Side-chain changes in a minibinder against a bacterial oxidoreductase

The target was a bacterial oxidoreductase FAD/NAD(P)-binding protein.

Target sequence: MKQIPFILQSKNKLTHDVYELVFTVPESIEVQPGQFVMFVLPKSGLKRAYSIAHTDGQTFTFIIKQIEWGLGSTEICSLETGEDIIGMVPLGHFVLRDTPSPKLFIGTGTGFAPLYAMIRALEESQSWVKSHFIFGVREQKDSFYLDELQRIQKKYPTFSFELSLSRENIPWFAHGYVTDFLKNPETVNQFSEFYLCGSPAMVQDTRAKLEELGVPKEQVFFEQY

Starting binder sequence: MAPISERIKFHEKVKKKAIRLLKEAKKDGGFMTPEEIKDAKKELKQVKSLLKELYAQREREKQ

Folding the sequences together gives this model.
Amino acid sequence: MKQIPFILQSKNKLTHDVYELVFTVPESIEVQPGQFVMFVLPKSGLKRAYSIAHTDGQTFTFIIKQIEWGLGSTEICSLETGEDIIGMVPLGHFVLRDTPSPKLFIGTGTGFAPLYAMIRALEESQSWVKSHFIFGVREQKDSFYLDELQRIQKKYPTFSFELSLSRENIPWFAHGYVTDFLKNPETVNQFSEFYLCGSPAMVQDTRAKLEELGVPKEQVFFEQY
Amino acid sequence: MAPISERIKFHEKVKKKAIRLLKEAKKDGGFMTPEEIKDAKKELKQVKSLLKELYAQREREKQ
């Protein structure tokens, strides 16, 4: 673990309250997909963890929801291009396992970030591991990176994804909670590793459903927000 | 760390926003979920505590 400056290179609004922040660092840092940075926030004096959505060791991408009442998210999302912030990196134990086992990724909201890092690692290593990603948000307008997921799905036939909308019923997208995918045991039986990230409610419900279906606890990995 | 005046302004802005949102949610709770209300109250408590410390620090610096 190192404490180094992260210099903001770009900030892009993905939804009304979700931002993509891209930083560079002065020296290459090796991280495992799923790990996070602990930022030290100079105005609030807080430390806040954000999962790395993607990195090549020198460029770090984050997907961050700005919460209107939140000190940390308000401060980090107010950074301007060229400003820096101190971060402790790498941290975390929610990481992609290096196995040929078929993998199911289930994420809600900004829980997308560590799962996307894992998916990109599979892509970049040209691993043909069977994988499926269920991305849950309230409405279609709350989604992001769909073009990226579509690109990966086109290029790698062993990867697939679906968008699940809890508050909309739109043709071509699933409607409901991400746990609705788990109602069919035949679908779940196709996978041997389960990676969950998002709201505590989603993670808890999904873990309970997988246990009901007989999935060993050792095959279920999770991080909740 | 940022200068103390800048830190105070930032915390005051967040405090004001959180109070406004919680007041509006009391009248019409439909726009904030129970979890969001709980989180906002927790954040507001933290902001008030940090402001108390910052005001005390500013007074010490005047001496």

All structures and binding outcomes were computed rather than measured, with each variant judged by how a structure prediction model rated its interface.

Step 1 made the change p.Met32Tyr in a binder loop, where methionine lay against target Trp69. Predicted affinity fell, and the starting design remained the reference. Tyr32 made no lasting contact with the target, and binder Ala2 lost its backbone hydrogen bond to target Pro42, although binder Val14 and Leu21 now reached target Trp69. A flexible methionine may have fitted beside the indole more easily than a rigid ring.

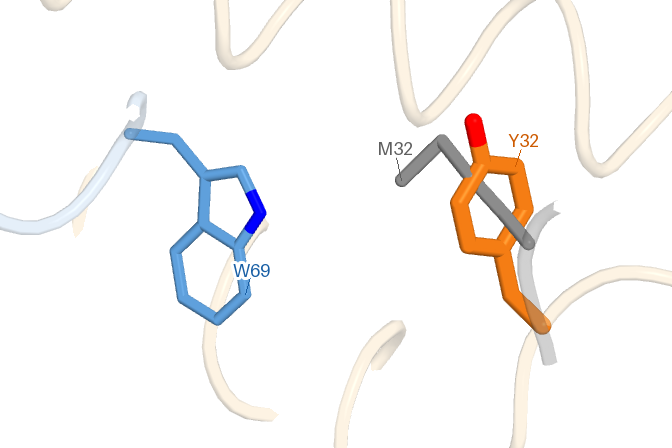
The p.Met32Tyr change beside target Trp69, with the old side chain gray, the new one orange and the target blue. Dashes in these pictures mark polar contacts in a single prediction; the text goes by what most predictions agree on, which may be fewer bonds.

Step 2 combined p.Phe10Asn and p.Val14Gln in the binder's first helix. Phe10 had touched target Lys43, Leu71, Thr74 and Glu75, and Val14 had also met Leu71. The variant was predicted to bind far more weakly and was dropped. It could not be placed reliably on the target. Polar amides probably made poor cover for Leu71, though neither change was tested alone.

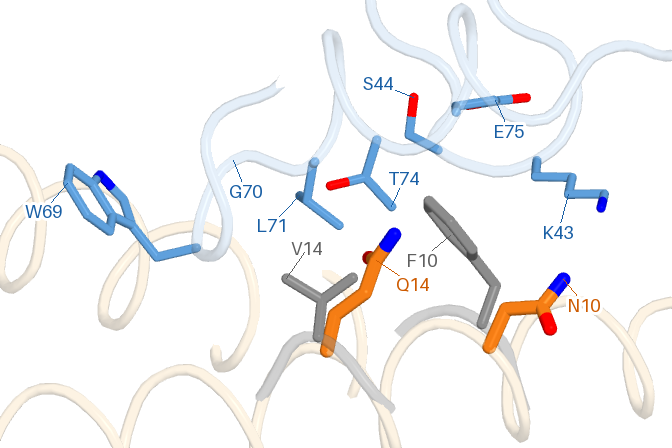
The p.Phe10Asn and p.Val14Gln changes, overlaid on the reference pose, near target Lys43, Leu71, Thr74 and Glu75.

In step 3, p.Leu21Gly removed a first-helix side chain that rested on target Glu68. Predicted affinity was much lower, so leucine stayed. The binding arrangement became uncertain, plausibly because glycine both gives up packing surface and destabilizes helices.

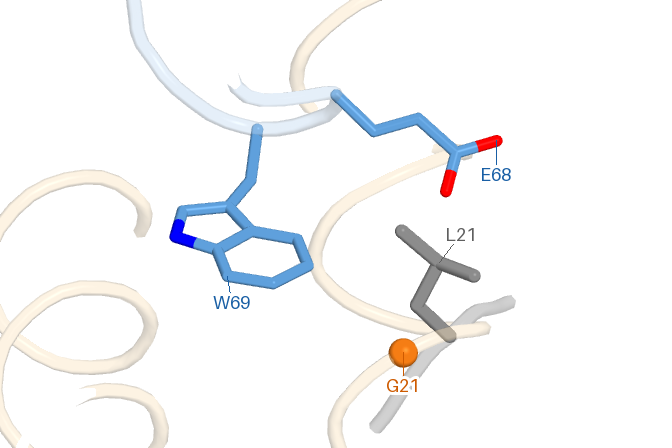
The p.Leu21Gly change near target Glu68 and Trp69.

Step 4 paired p.Met1Arg with p.Glu36Ile. The binder's N-terminal methionine had contacted target Pro42 and Gly45, while Glu36, in the second helix, lay against target Trp69. The pair was predicted to impair binding severely and was discarded. No dependable complex emerged, and the loss could not be assigned to either change.

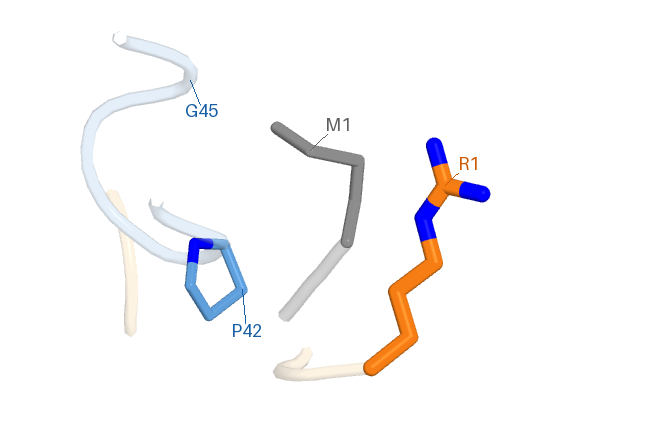
The p.Met1Arg change, overlaid on the reference pose, near target Pro42 and Gly45.

Step 5 introduced p.Asp39Glu and p.Lys42Glu in the second helix. Asp39 had hydrogen-bonded to target Trp69, whereas Lys42 had no regular partner on the target. Predicted affinity fell, and neither change was kept. The variant's placement was unclear; either the longer side chain at 39 or the added negative charge at 42 might have been responsible.

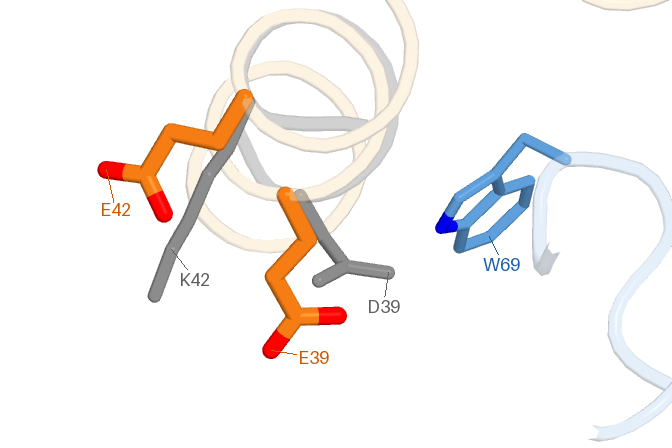
The p.Asp39Glu and p.Lys42Glu changes with target Trp69.

In step 6, p.Lys17Leu replaced a first-helix lysine that lay along target Glu68 and formed a salt bridge with it. The variant was predicted to bind more weakly and was set aside. Its contacts could not be established, but leucine presumably offered this acidic loop residue no polar partner.

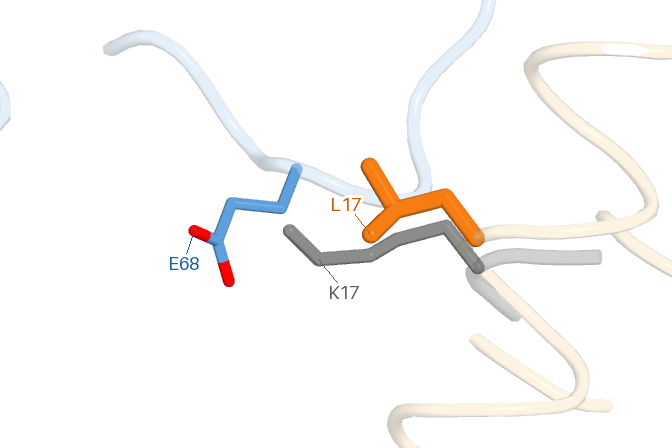
The p.Lys17Leu change beside target Glu68.

Step 7, p.Glu36Asp, shortened a second-helix side chain that leaned on target Trp69. Predicted affinity was lower, and the reference stood. The modelled complex was unreliable. Since the charge was preserved, shorter reach or aspartate's weaker helix preference was the likelier cause.

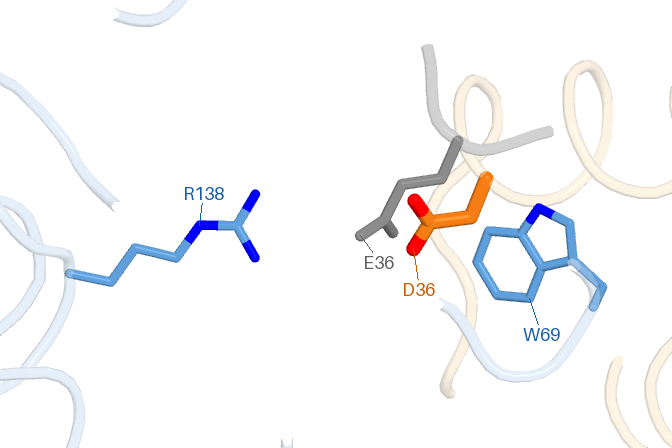
The p.Glu36Asp change with target Trp69 and Arg138.

Step 8 made p.Val14Phe in the first helix, where valine touched only target Leu71. Predicted affinity rose, and this variant became the reference. Phe14 spanned target Trp69, Gly70, Leu71 and Thr74. The broader packing apparently outweighed the loss of binder Lys17's salt bridge to target Glu68 and binder Asp39's hydrogen bond to target Trp69.

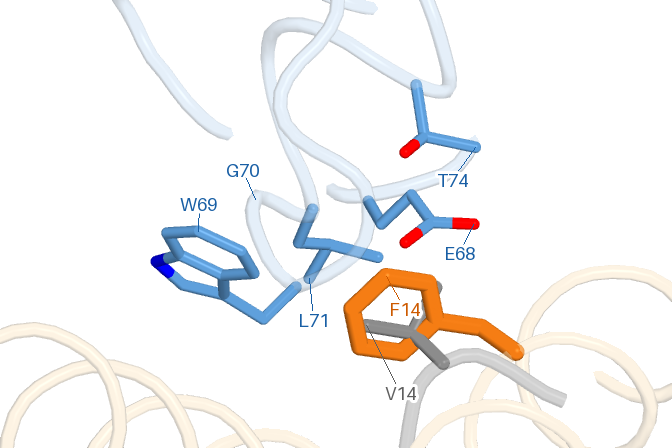
The p.Val14Phe change among target Trp69, Gly70, Leu71 and Thr74.

In step 9, p.Glu43Leu replaced a second-helix glutamate that contacted target Gly70 and hydrogen-bonded to the backbone of target Leu71. The change was predicted to impair binding greatly and was rejected. No trustworthy arrangement was found. A leucine side chain cannot hydrogen-bond, so it may have left that backbone group covered but unpaired.

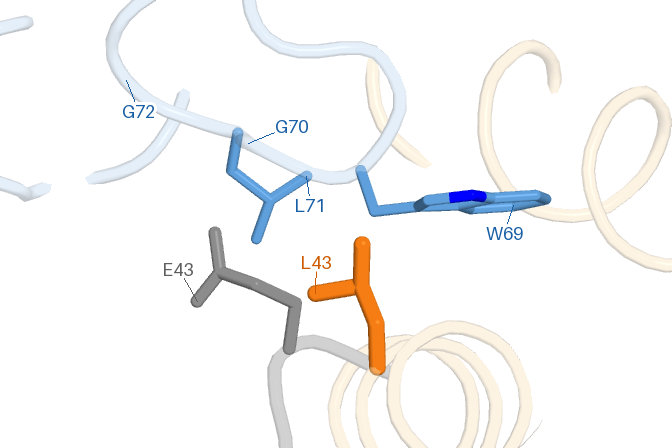
The p.Glu43Leu change beside target Trp69, Gly70, Leu71 and Gly72.

Step 10 tested p.Phe10Arg, at the ring lying against target Lys43, Leu71, Thr74 and Glu75. Predicted affinity fell sharply, and phenylalanine was retained. The binder had no well-defined position on the target. Despite the nearby Glu75, this site seemed to favor nonpolar packing over a charged group, in keeping with step 2.

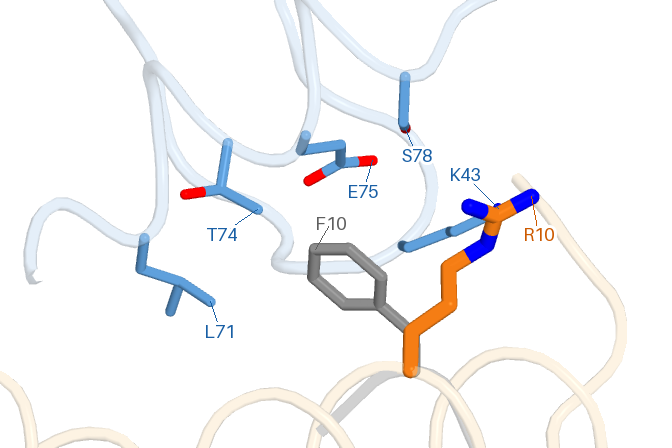
The p.Phe10Arg change, overlaid on the reference pose, near target Lys43, Leu71, Thr74 and Glu75.

Step 11 introduced p.Leu50Ile in the second helix, where leucine touched target Ser44. Predicted affinity was essentially unchanged, and the reference was kept. Ile50 only grazed target Ser44 and Leu71, and binder Ala2 lost contact with target Lys43. This peripheral position appeared to tolerate either isomer.

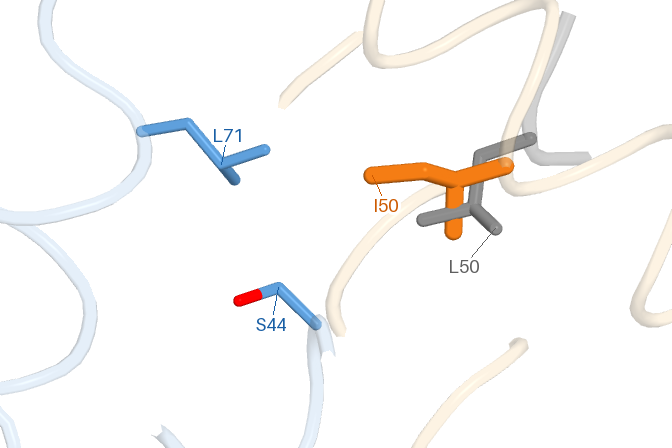
The p.Leu50Ile change near target Ser44 and Leu71.

Step 12 combined p.Phe14Val with p.Arg60Lys. Phe14 had covered target Trp69, Gly70, Leu71 and Thr74, while Arg60, late in the second helix, had no persistent target contact. The variant was predicted to bind more weakly and was not adopted. Val14 reached only Leu71, although binder Asp39 regained its hydrogen bond to Trp69. Given step 8, removal of the ring was the probable cause.

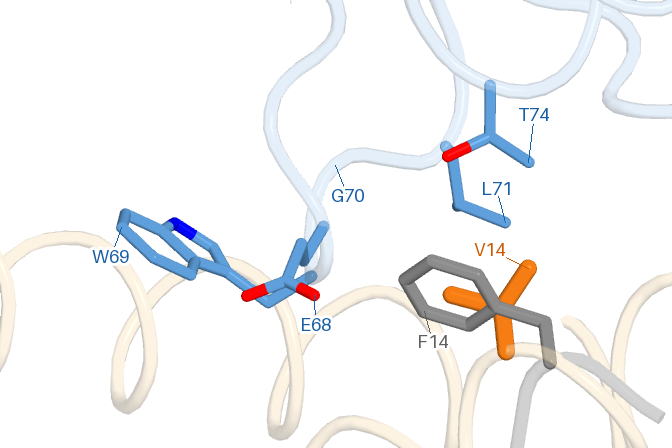
The p.Phe14Val change among target Trp69, Gly70, Leu71 and Thr74.

In step 13, p.His11Asn replaced a first-helix histidine that sat against target Ser44 and Leu71. Predicted affinity was much higher, making this the new reference. Asn11 hydrogen-bonded to the backbone of target Lys43. Binder Lys17 gained a hydrogen bond to the backbone of target Glu68, and binder Glu43 a salt bridge to target Arg48, while binder Ala2 parted from target Lys43. The compact amide may have let both helices settle more favorably.

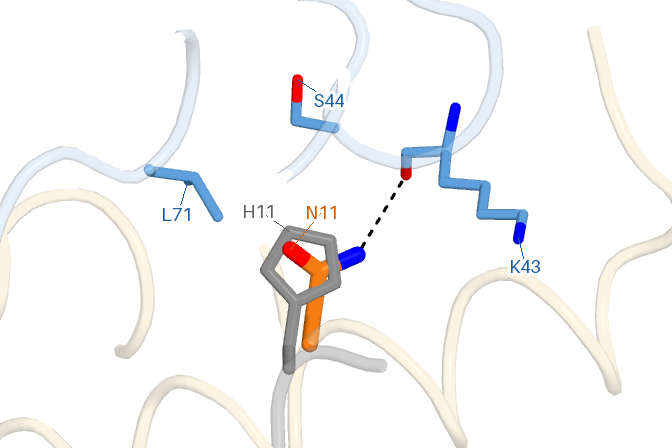
The p.His11Asn change near target Lys43, Ser44 and Leu71.

Step 14, p.Asn11Trp, exchanged the asparagine bonded to the backbone of target Lys43. Predicted affinity fell steeply, so Asn11 stayed. Trp11 kept that bond and added contacts with target Lys43, Ser44, Leu71 and Glu75. However, binder Phe10 lost target Leu71, and binder Lys17 lost its bond to target Glu68. The bulky indole probably gained its contacts by displacing more useful ones.

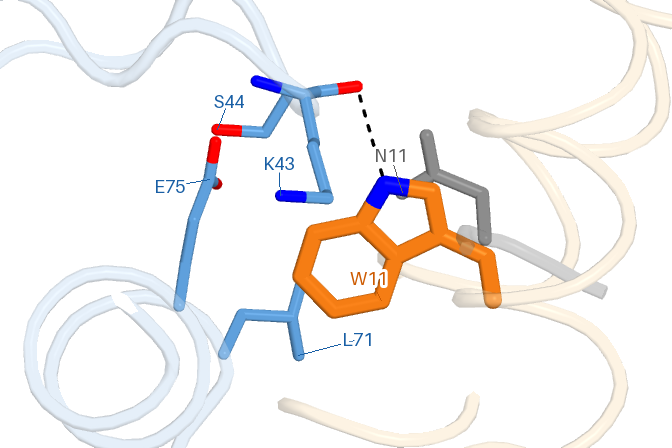
The p.Asn11Trp change near target Lys43, Ser44, Leu71 and Glu75.

Step 15 made p.Asp39Asn in the second helix, where aspartate now only brushed target Trp69. Predicted affinity held about level, and the change was not carried forward. Asn39 was similarly marginal, suggesting that the charge mattered little here.

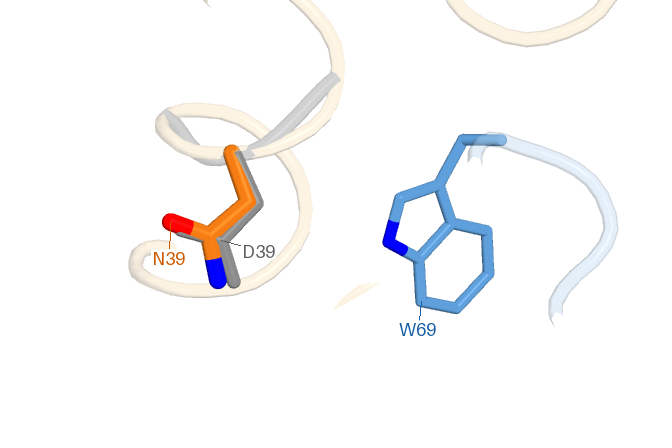
The p.Asp39Asn change beside target Trp69.

Step 16 joined p.Glu43Asn and p.Leu50Ile in the second helix. Glu43 had formed a salt bridge with target Arg48, touched target Trp69 and Gly70, and hydrogen-bonded to the backbone of target Leu71; Leu50 had met target Ser44. The variant was predicted to bind more tightly and became the reference. Asn43 kept all but the salt bridge, and Ile50 contacted target Ser44 and Leu46. Binder Gln46 also reached target Leu46, and binder Asp39 touched and hydrogen-bonded to target Trp69. The backbone bond thus seemed more important than charge at binder position 43. Although p.Leu50Ile had been neutral in step 11, the background differed, so neither change could take sole credit.

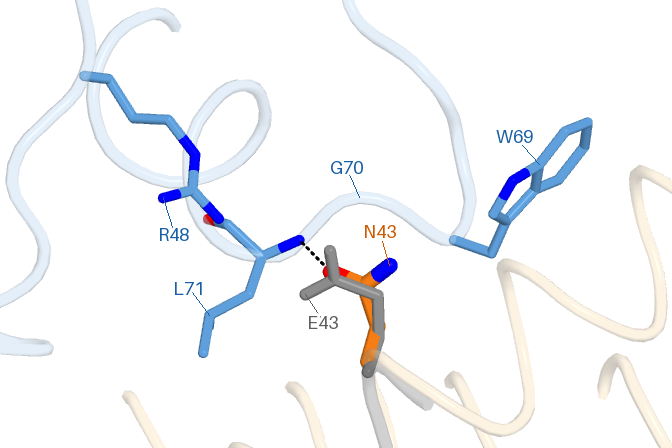
The p.Glu43Asn change near target Arg48, Trp69, Gly70 and Leu71.

The best design carried p.His11Asn, p.Val14Phe, p.Glu43Asn and p.Leu50Ile. It was predicted to bind far more tightly than the starting design, with a confidently modelled interface.

Final binder sequence: MAPISERIKFNEKFKKKAIRLLKEAKKDGGFMTPEEIKDAKKNLKQVKSILKELYAQREREKQ

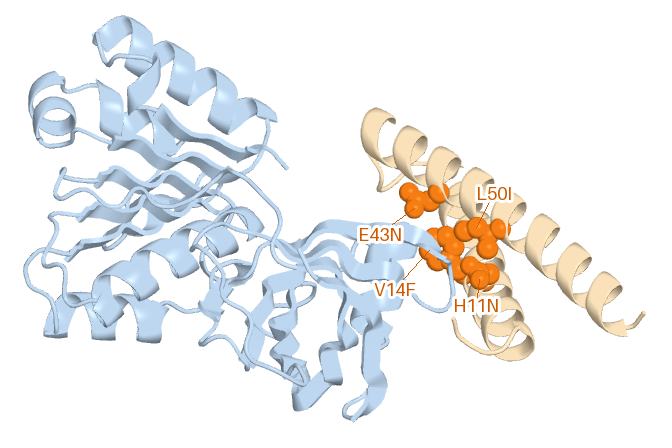
The final complex, with the target pale blue, the binder pale orange and side chains differing from the start as orange spheres.

Overall, the predictions favored phenylalanines at binder positions 10 and 14, covering target Leu71 and Thr74. They also favored polar side chains that bonded to the target backbone: a compact asparagine at 11 for target Lys43, and asparagine or glutamate at 43 for target Leu71. Around target Glu68 and Trp69, they favored keeping binder Lys17, Leu21, Met32 and Glu36, while positions 39 and 50 tolerated p.Asp39Asn and p.Leu50Ile. They disfavored polar or charged replacements for the aromatic pair, a bulky ring at 11, glycine at 21, tyrosine at 32, a shorter acid at 36, and leucine at 17 or 43.